The binder covers a patch of strands and an adjoining loop on a DUF2835 family protein from Pokkaliibacter. The strands offer exposed backbone and hydrophobic side chains, while the loop offers polar groups for hydrogen bonding. Every structure and binding outcome here is computed, and nothing has been measured.

Target: MFRDGQYGLTTFSIAGEDAVNVVEYRFSLNIPQDELMRMYRGQARFLRVRTDSGIVLQLGVDKLRPLVGHSGIQGRFVLRTDMNNGFISLLRE

Starting nanobody: QVQLQESGGGLVQAGGSLRLSCAASGRTSGTASMGWFRQAPGKEREFVAAINGVAGGTKYVDSVKGRFTISRDNSKNTVYLEMNSLKPEDTAVYYCGAAQVNNIDFWEPEDFDYWGQGTQVTVSS

Computed backbone of the complex, before any changes:
């Protein structure tokens, strides 16, 4: 079964082009620093994240690097993609 | 636990058309996106087209834009690739792939969890 749905759709207009839709996914992360280091040293390529809507994302661990703090990664985050799951941004909420 | 079965390949003259089908069975409720990849002899498997199960968007590699159309029939759990204006360069084994989760930047073969056996497309000049 293919899944059709709407998940935080936001439309932008770009000068001289068609409007661009942005899909938003919200989720929590709680990755302690030692676990985060094991992920990078263990050559993990992806992290699976369950969003608030129940959708499971597979996100490259490289996307997490800007979010690393002194205690690892904790908090609420918003992932923005285009309609084809192309990465746009991942920011703290 | 998803099985993918491709069909519709064959031999066609340049300028001709083919429609590939990919029927999904098993536990398909967890598949988020499906796509088509191709592999010519001696080359790596490359992305051709995909359809996103969450947002419904489609994407194509530049070399097939305007010639190939991906679509889906949810009632049959089947994805299609309509190939028109075929060129000898399109000759390859075409594979259907499915992702169990929503892969961010999911256009690489390693981002897909399930694969079909492939169907040969040969375009003669």
């Amino acid at each position: 079964m293919f899944r059709d749905g709407q998940y935080g759709l936001t439309t932008f207009s770009i000068a001289g082009e068609d409007a661009v839709n942005v899909v938003e996914y919200r989720f929590s992360l709680n990755i302690p620093q030692d676990e985060l280091m094991r992920m990078y040293r263990g050559q993990a390529r992806f992290l699976r994240v369950r969003t608030d809507s129940g959708i499971v994302l597979q996100l490259g661990v490289d996307k997490l690097r800007p979010l690393v703090g002194h205690s690892g990664i904790q908090g609420r985050f918003v992932l923005r993609t285009d309609m084809n799951n192309g990465f746009i941004s991942l920011l703290r909420e | 636990q998803v099985q993918l079965q491709e069909s519709g390949g064959g031999l066609v003259q340049a300028g001709g058309s083919l429609r590939l089908s990919c029927a999904a069975s098993g536990r398909t409720s967890g598949t988020a996106s499906m796509g088509w990849f191709r592999q010519a002899p001696g080359k790596e498997r490359e992305f051709v087209a995909a359809i996103n199960g969450v947002a419904g968007g489609t994407k194509y590699v530049d070399s097939v834009k305007g010639r190939f159309t991906i679509s889906r029939d949810n009632s049959k759990n089947t994805v299609y690739l309509e190939m028109n204006s075929l060129k000898p360069e399109d000759t390859a084994v075409y594979y259907c792939g499915a992702a169990q989760v929503n892969n961010i930047d999911f256009w690489e073969p390693e981002d897909f969890d399930y694969w079909g056996q492939g169907t040969q497309v040969t375009v003669s000049s």

The binder's CDR3 loop pairs with the target strand at Val56 and Gln58, and its CDR2 loop meets the target loop from Met83 to Asn85. Numbering is sequential along each chain, with no antibody scheme. Residues belong to the binder unless identified as the target's, and the starting design is the first running best.

## Mutant 1: positions 31 and 55

This mutant has isoleucine in place of Thr31, which has no steady target contact, and glycine in place of Ala55, which rests against target Met83. Is a colleague right to expect poorer binding?

Prediction: Yes, it binds more poorly. No reliable bound structure emerges. Losing the alanine methyl may cost hydrophobic contact, though neither swap is tested alone.

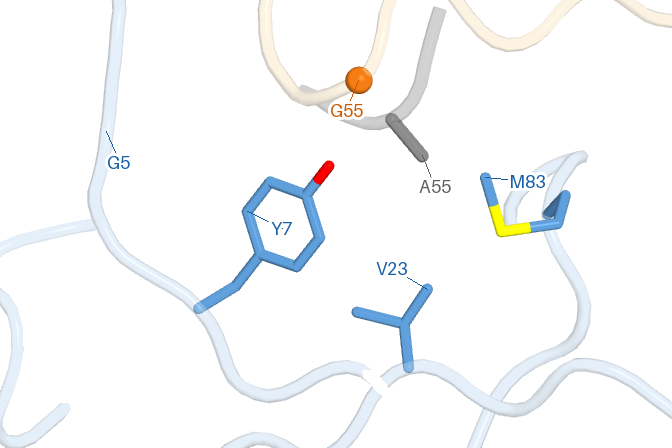
Glycine in place of Ala55 near target Tyr7 and Met83, with the old side chain gray, the new orange and target residues blue. Each close-up shows one of several predicted models, with close polar atoms joined by dashes; the description keeps to bonds found in a majority of the models.

## Mutant 2: positions 29, 104 and 105

Ser29 has no regular partner. Ile104 pairs its backbone with target Gln58 and nestles among target Leu59, Leu79 and Phe87, while Asp105 forms a salt bridge with target Lys63. What is your verdict on arginine in place of both Ser29 and Asp105, with aspartate in place of Ile104: help, hindrance or neither?

Prediction: A hindrance. The binder's placement is uncertain, but burying a charge among hydrophobic residues is probably costly, and Arg105 may repel the target lysine.

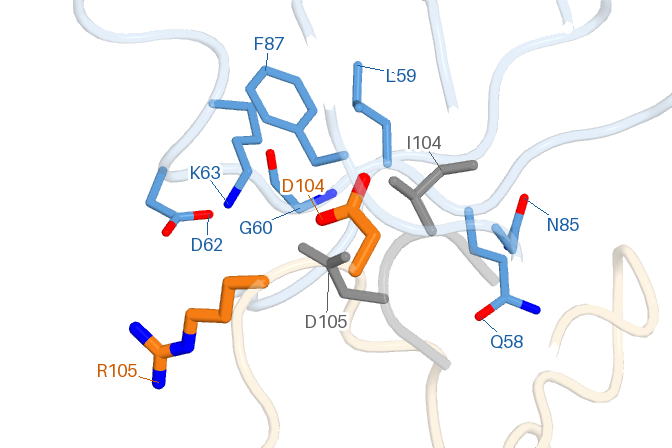
Aspartate in place of Ile104 and arginine in place of Asp105, near target Leu59, Lys63 and Phe87.

## Mutant 3: positions 105 and 110

Besides its salt bridge, Asp105 bonds to the backbone of target Asn85 and Phe87. Glu110 makes no lasting contact. Does phenylalanine in place of Asp105, with tryptophan in place of Glu110, render the binder less effective?

Prediction: Yes, less effective. The complex is too uncertain to read, although a ring at 105 could crowd the target loop.

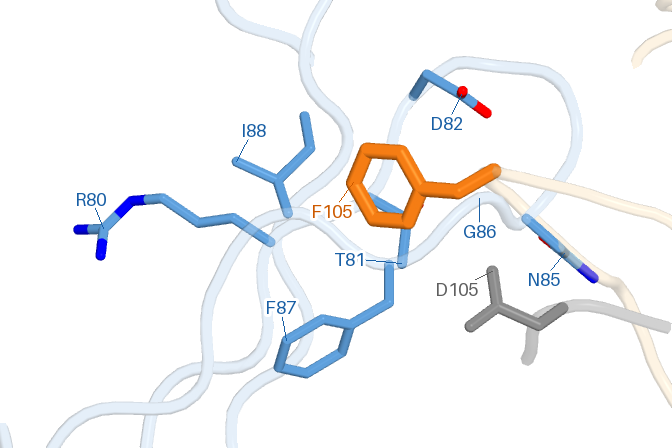
Phenylalanine in place of Asp105, overlaid on the earlier pose near target Asn85, Gly86 and Phe87.

## Mutant 4: positions 57 and 102

Gly57 grazes target Met83 and Asn84, and Asn102 pairs its backbone with target Val56 and Gln58. Does aspartate in place of Gly57, with histidine in place of Asn102, give better predicted affinity than the running best has?

Prediction: No, poorer affinity. With no dependable arrangement to inspect, one can only suspect that a larger side chain fits badly where the chains draw close.

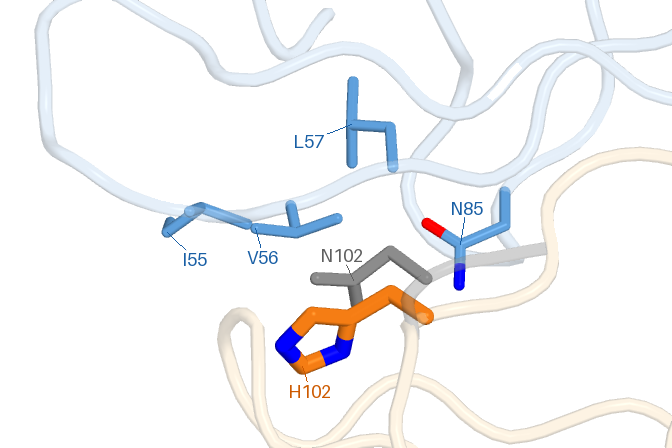
Histidine in place of Asn102, near target Val56, Leu57 and Asn85.

## Mutant 5: positions 29 and 57

Ser29 has no steady hold on the target, and Gly57 only skims its loop. Is the binder improved by phenylalanine in place of Ser29 and serine in place of Gly57?

Prediction: It appears not; binding worsens. No convincing complex forms in the model. Even a small side chain may be unwelcome at 57, but the phenylalanine could also be responsible.

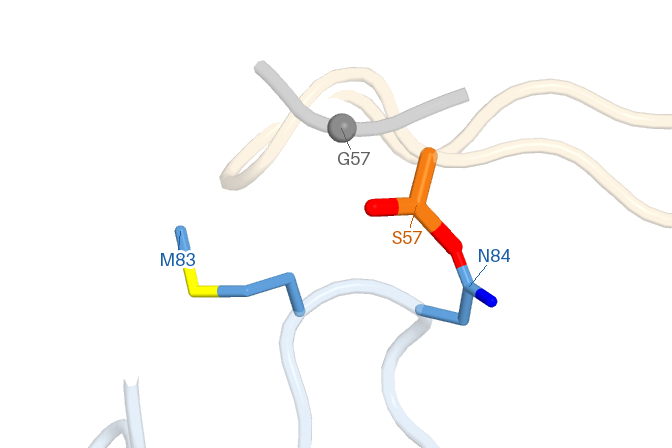
Serine in place of Gly57, beside target Met83 and Asn84.

## Mutant 6: positions 100, 102 and 107

Gln100 has no consistent contact, Asn102 lies against target Leu57 as it pairs with the strand, and Trp107 brushes target Asn84. How does predicted affinity change with arginine in place of Gln100 and glutamine in place of both Asn102 and Trp107?

Prediction: It probably rises, and this becomes the running best. The binder shifts. Gln102 keeps the backbone pairing, hydrogen-bonds to target Tyr25 and reaches target Asn85, while Arg100 grazes target Val56 and Gln107 has no steady partner. Elsewhere, Ile104 gains contact with target Leu57, and Lys59 meets target Asn84 as Thr58 loses its bond there. The longer amide at 102 plausibly helps, but its share cannot be separated.

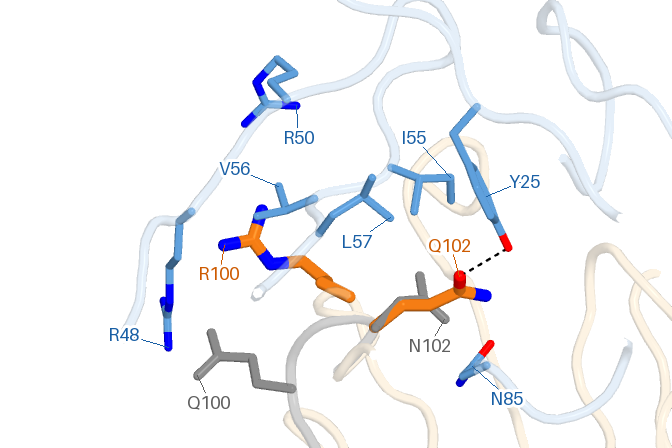
Glutamine in place of Asn102 and arginine in place of Gln100, near target Tyr25, Val56 and Asn85.

## Mutant 7: positions 53 and 101

Gly53 lacks a stable contact, while Val101 leans on target Val56 and Gln58. A colleague expects weaker binding with leucine in place of Gly53 and threonine in place of Val101. Do you agree?

Prediction: No, it binds more strongly, and both swaps carry forward. Leu53 meets target Phe2, and Thr101, shaped much like valine, keeps the same partners. The binder moves again, pairing the backbones of Gly57 and target Met83 while giving up some contacts, including the bond to target Tyr25. The added hydrophobic contact or the new pairing may explain the gain.

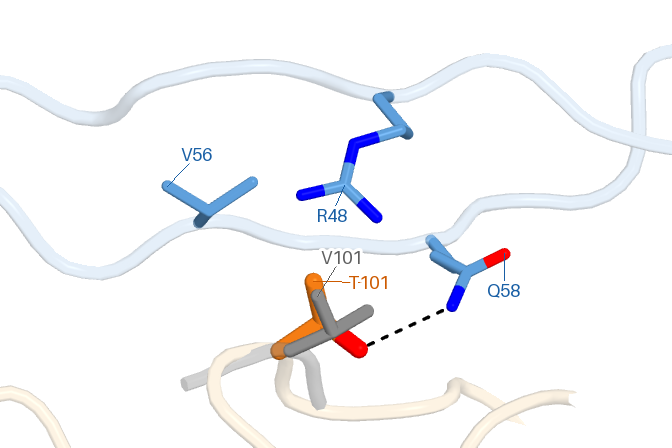
Threonine in place of Val101, near target Arg48, Val56 and Gln58.

## Mutant 8: positions 105 and 107

Asp105 still engages target Lys63, Asn85 and Phe87, and Gln107 lightly touches target Asn85. Would you call glycine in place of Asp105, with proline in place of Gln107, a help, a hindrance or neither?

Prediction: A help, giving a new running best. Gly105 loses the salt bridge and keeps only the backbone bond to target Asn85, while Pro107 has no steady contact. Gly57 and Lys59 gain contacts with target Asn84. Glycine permits unusual backbone angles and proline restricts motion, so together they may settle CDR3 into a better shape.

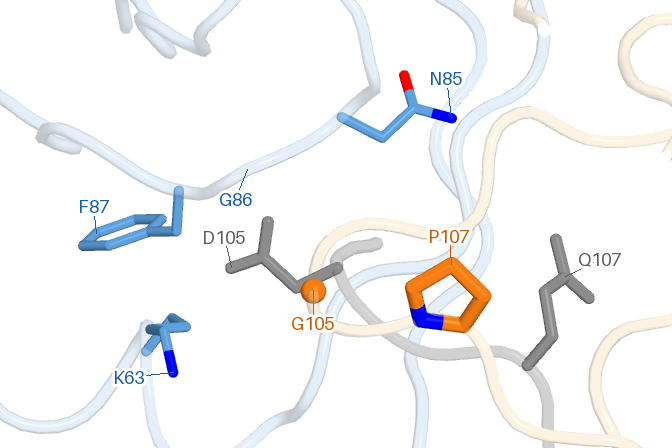
Glycine in place of Asp105 and proline in place of Gln107, near target Lys63, Asn85 and Phe87.

## Mutant 9: positions 51, 57 and 111

Ile51 skims target Asn84, Gly57 bonds through its backbone to target Met83 and Asn84, and Asp111 has no regular partner. Is the binder less effective with valine in place of Ile51, alanine in place of Gly57 and asparagine in place of Asp111?

Prediction: Yes, far less effective. Val51 makes no steady contact, Ala57 touches target Asn84 without either backbone bond, and Asn52 loses its grip on the target loop. These losses seem to outweigh the new contacts of Asn111 with target Phe46 and Gln58.

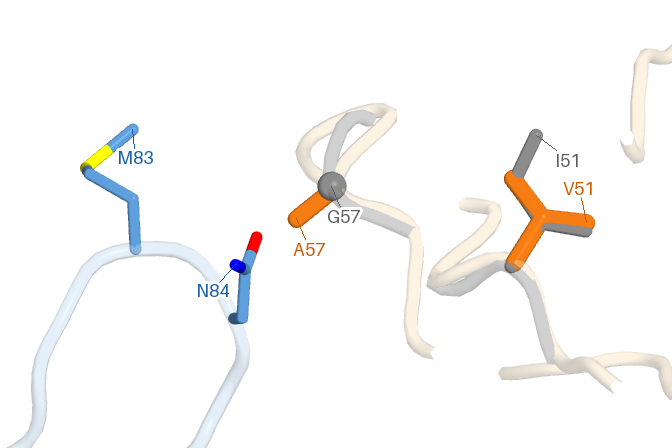
Alanine in place of Gly57 and valine in place of Ile51, near target Met83 and Asn84, with the old binder overlaid on the new pose.

## Mutant 10: positions 105 and 111

Gly105 pairs with the backbone of target Asn85, whereas Asp111 is unengaged. Does alanine in place of Gly105, with serine in place of Asp111, give better modelled affinity?

Prediction: No, much poorer affinity. Ala105 loses the backbone bond and merely brushes target Phe46 and Asn85, and Ser111 grazes target Gln58. One extra methyl may be enough to disturb the turn.

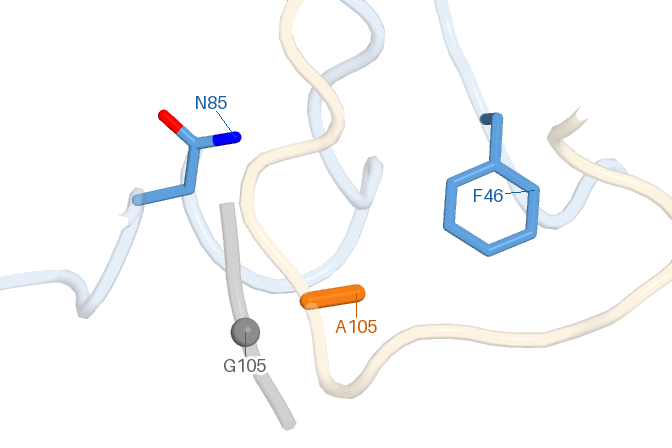
Alanine in place of Gly105, near target Phe46 and Asn85.

## Mutant 11: positions 55 and 103

Ala55 sits against target Met83, and Asn103 hydrogen-bonds to target Gln58. Is the binder improved by glycine in place of Ala55 and alanine in place of Asn103?

Prediction: It appears not; binding worsens sharply. The binder cannot be placed reliably. Each swap trims away a contacting group, which may loosen both binding loops at once.

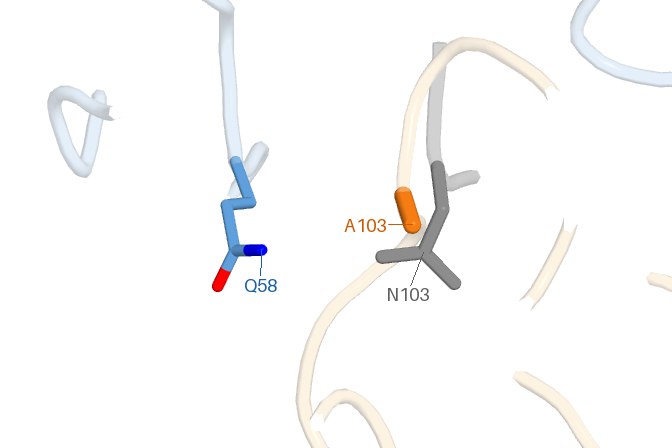
Alanine in place of Asn103, beside target Gln58.

## Mutant 12: positions 101 and 111

Thr101 rests on target Val56, and Asp111 has no lasting contact. How does isoleucine in place of Thr101, with threonine in place of Asp111, change computed affinity?

Prediction: It probably lowers it greatly. Ile101 contacts target Arg48, Val56 and Gln58, while Thr111 skims target Phe46 and Gln58. The interface gains more contacts than it loses, so they do not explain the result.

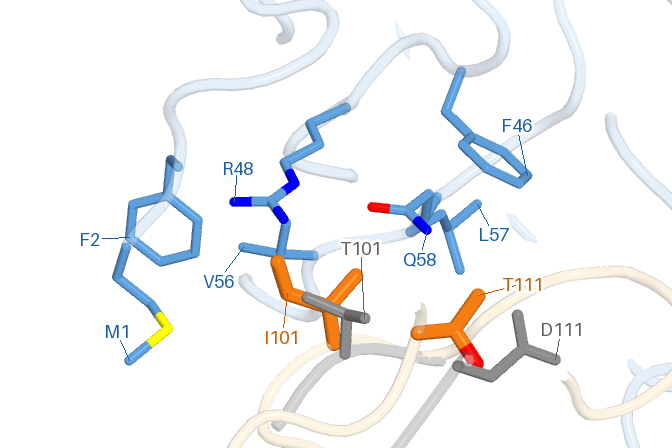
Isoleucine in place of Thr101 and threonine in place of Asp111, near target Phe46, Arg48, Val56 and Gln58.

## Mutant 13: positions 57 and 105

Both glycines hold the target loop through their backbones, Gly57 at target Met83 and Asn84, and Gly105 at target Asn85. Is a colleague right to expect poorer binding from threonine in place of Gly57 and histidine in place of Gly105?

Prediction: Yes, and by a wide margin. No trustworthy complex results. Side chains here probably obstruct the close approach that backbone bonds require.

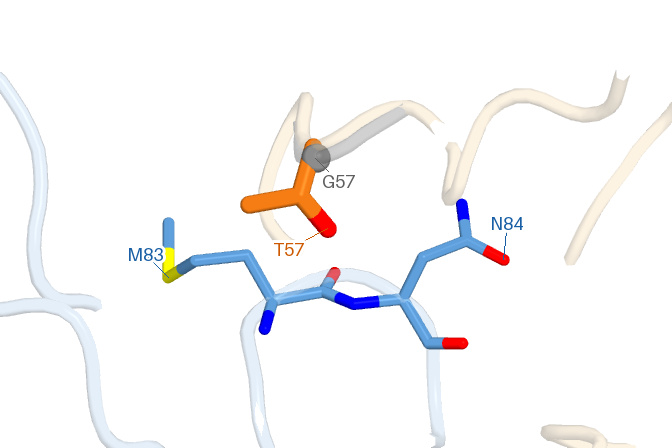
Threonine in place of Gly57, overlaid on the earlier pose beside target Met83 and Asn84.

## Mutant 14: positions 52, 57 and 100

Asn52 lies against target Asn84 and bonds to target Asn85, Gly57 holds the same loop, and Arg100 has no steady partner. What is your verdict on threonine in place of Asn52, arginine in place of Gly57 and phenylalanine in place of Arg100?

Prediction: A major hindrance. The bound arrangement is unresolved. Arginine may be too bulky at 57, and threonine may not reach as far as the asparagine amide.

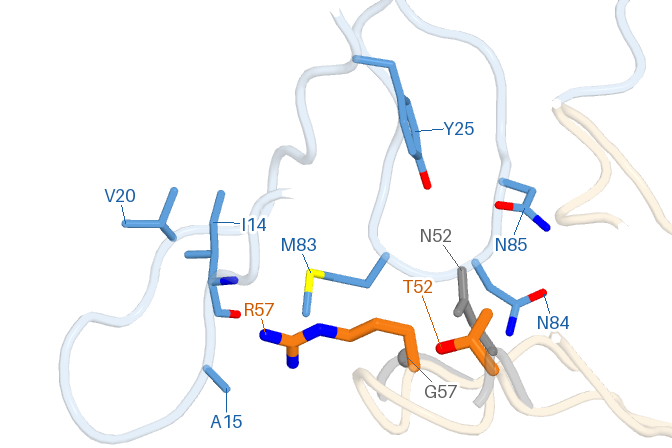
Arginine in place of Gly57 and threonine in place of Asn52, overlaid on the earlier pose near target Met83, Asn84 and Asn85.

## Mutant 15: positions 50 and 59

The backbone of Ala50 bonds to target Asn84. Lys59 touches that residue too and forms a salt bridge with target Asp82. Does proline in place of Ala50, with arginine in place of Lys59, render the binder less effective?

Prediction: Yes, less effective. Pro50 loses the bond, perhaps because proline constrains the backbone and lacks an amide hydrogen. Arg59 stays against target Asn84 but loses the salt bridge despite keeping the charge. Either loss could matter.

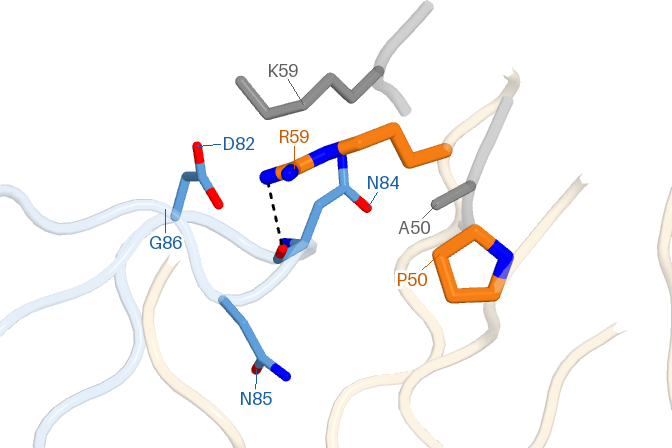
Arginine in place of Lys59 and proline in place of Ala50, near target Asp82 and Asn84.

## Mutant 16: positions 52 and 55

Asn52 engages target Asn84 and Asn85, and Ala55 meets target Met83. Does threonine in place of Asn52, with isoleucine in place of Ala55, give better predicted affinity?

Prediction: No, far poorer affinity. Thr52 scarcely reaches target Asn85, and Ile55 lies against target Tyr7 instead. Gly57 loses its backbone bonds, suggesting that CDR2 is displaced, and new contacts elsewhere apparently fail to compensate.

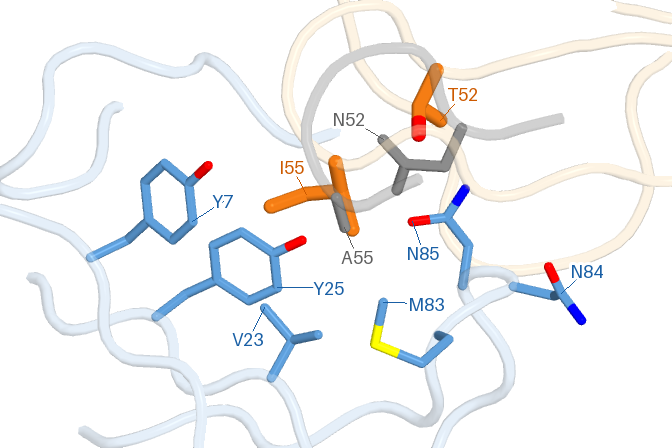
Isoleucine in place of Ala55 and threonine in place of Asn52, near target Tyr7, Met83 and Asn85.

## Mutant 17: positions 52 and 111

Asn52 bonds to target Asn85, while Asp111 has no consistent contact. Is the binder improved by lysine in place of Asn52 and isoleucine in place of Asp111?

Prediction: It appears not; binding is much worse. Lys52 bonds to target Asn85 and the backbone of target Met83, and Ile111 meets target Phe46 and Gln58. Yet Gly57 again loses its backbone bonds, which these additions may be unable to replace.

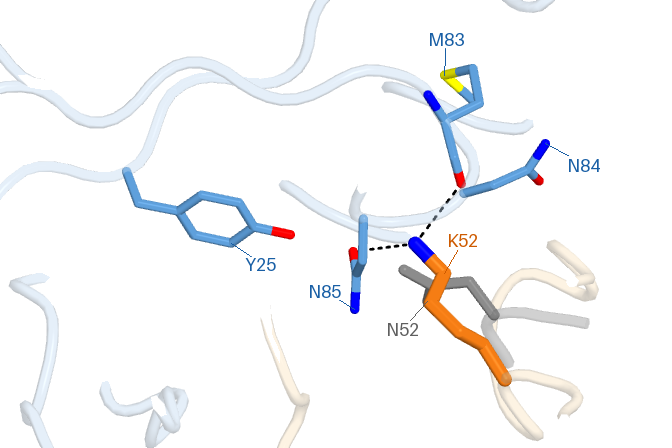
Lysine in place of Asn52, near target Tyr25, Met83, Asn84 and Asn85.

## What the predictions favor

The best design overall is mutant 8, predicted to be far better than the start and with a confidently modelled interface. It carries Leu53, Arg100, Thr101, Gln102, Gly105 and Pro107.

Final sequence: QVQLQESGGGLVQAGGSLRLSCAASGRTSGTASMGWFRQAPGKEREFVAAINLVAGGTKYVDSVKGRFTISRDNSKNTVYLEMNSLKPEDTAVYYCGAARTQNIGFPEPEDFDYWGQGTQVTVSS

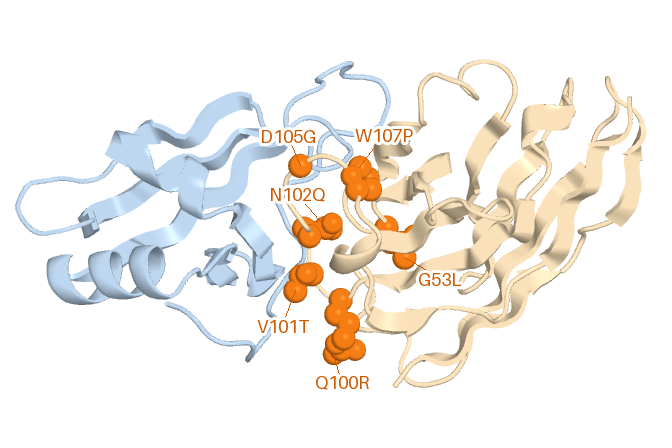
The final complex, with the target pale blue, the binder pale orange and side chains that differ from the start as orange spheres.

Along the target strand, the predictions favor backbone pairing by Gln102 and Ile104 with target Val56 and Gln58. Around that pairing they favor a compact residue at 101, neutral amides at 102 and 103, and a hydrophobic side chain at 104 among target Leu59, Leu79, Thr81 and Phe87.

At the target loop, they favor glycine at 57 and 105, which bond through their backbones. Ala50 and Asn52 add hydrogen bonds to target Asn84 and Asn85, Ala55 offers a small hydrophobic group to target Met83, and Lys59 pairs with target Asp82.

The predictions argue against any side chain at 57, bulk at 105 and an acidic residue at 104. Every mutant replacing Asn52 or Asp111 also fares much worse, even though Asp111 has no steady contact. Because swaps always come in groups, these preferences remain inferences, but preserving the close backbone fit appears to matter more than adding contacts.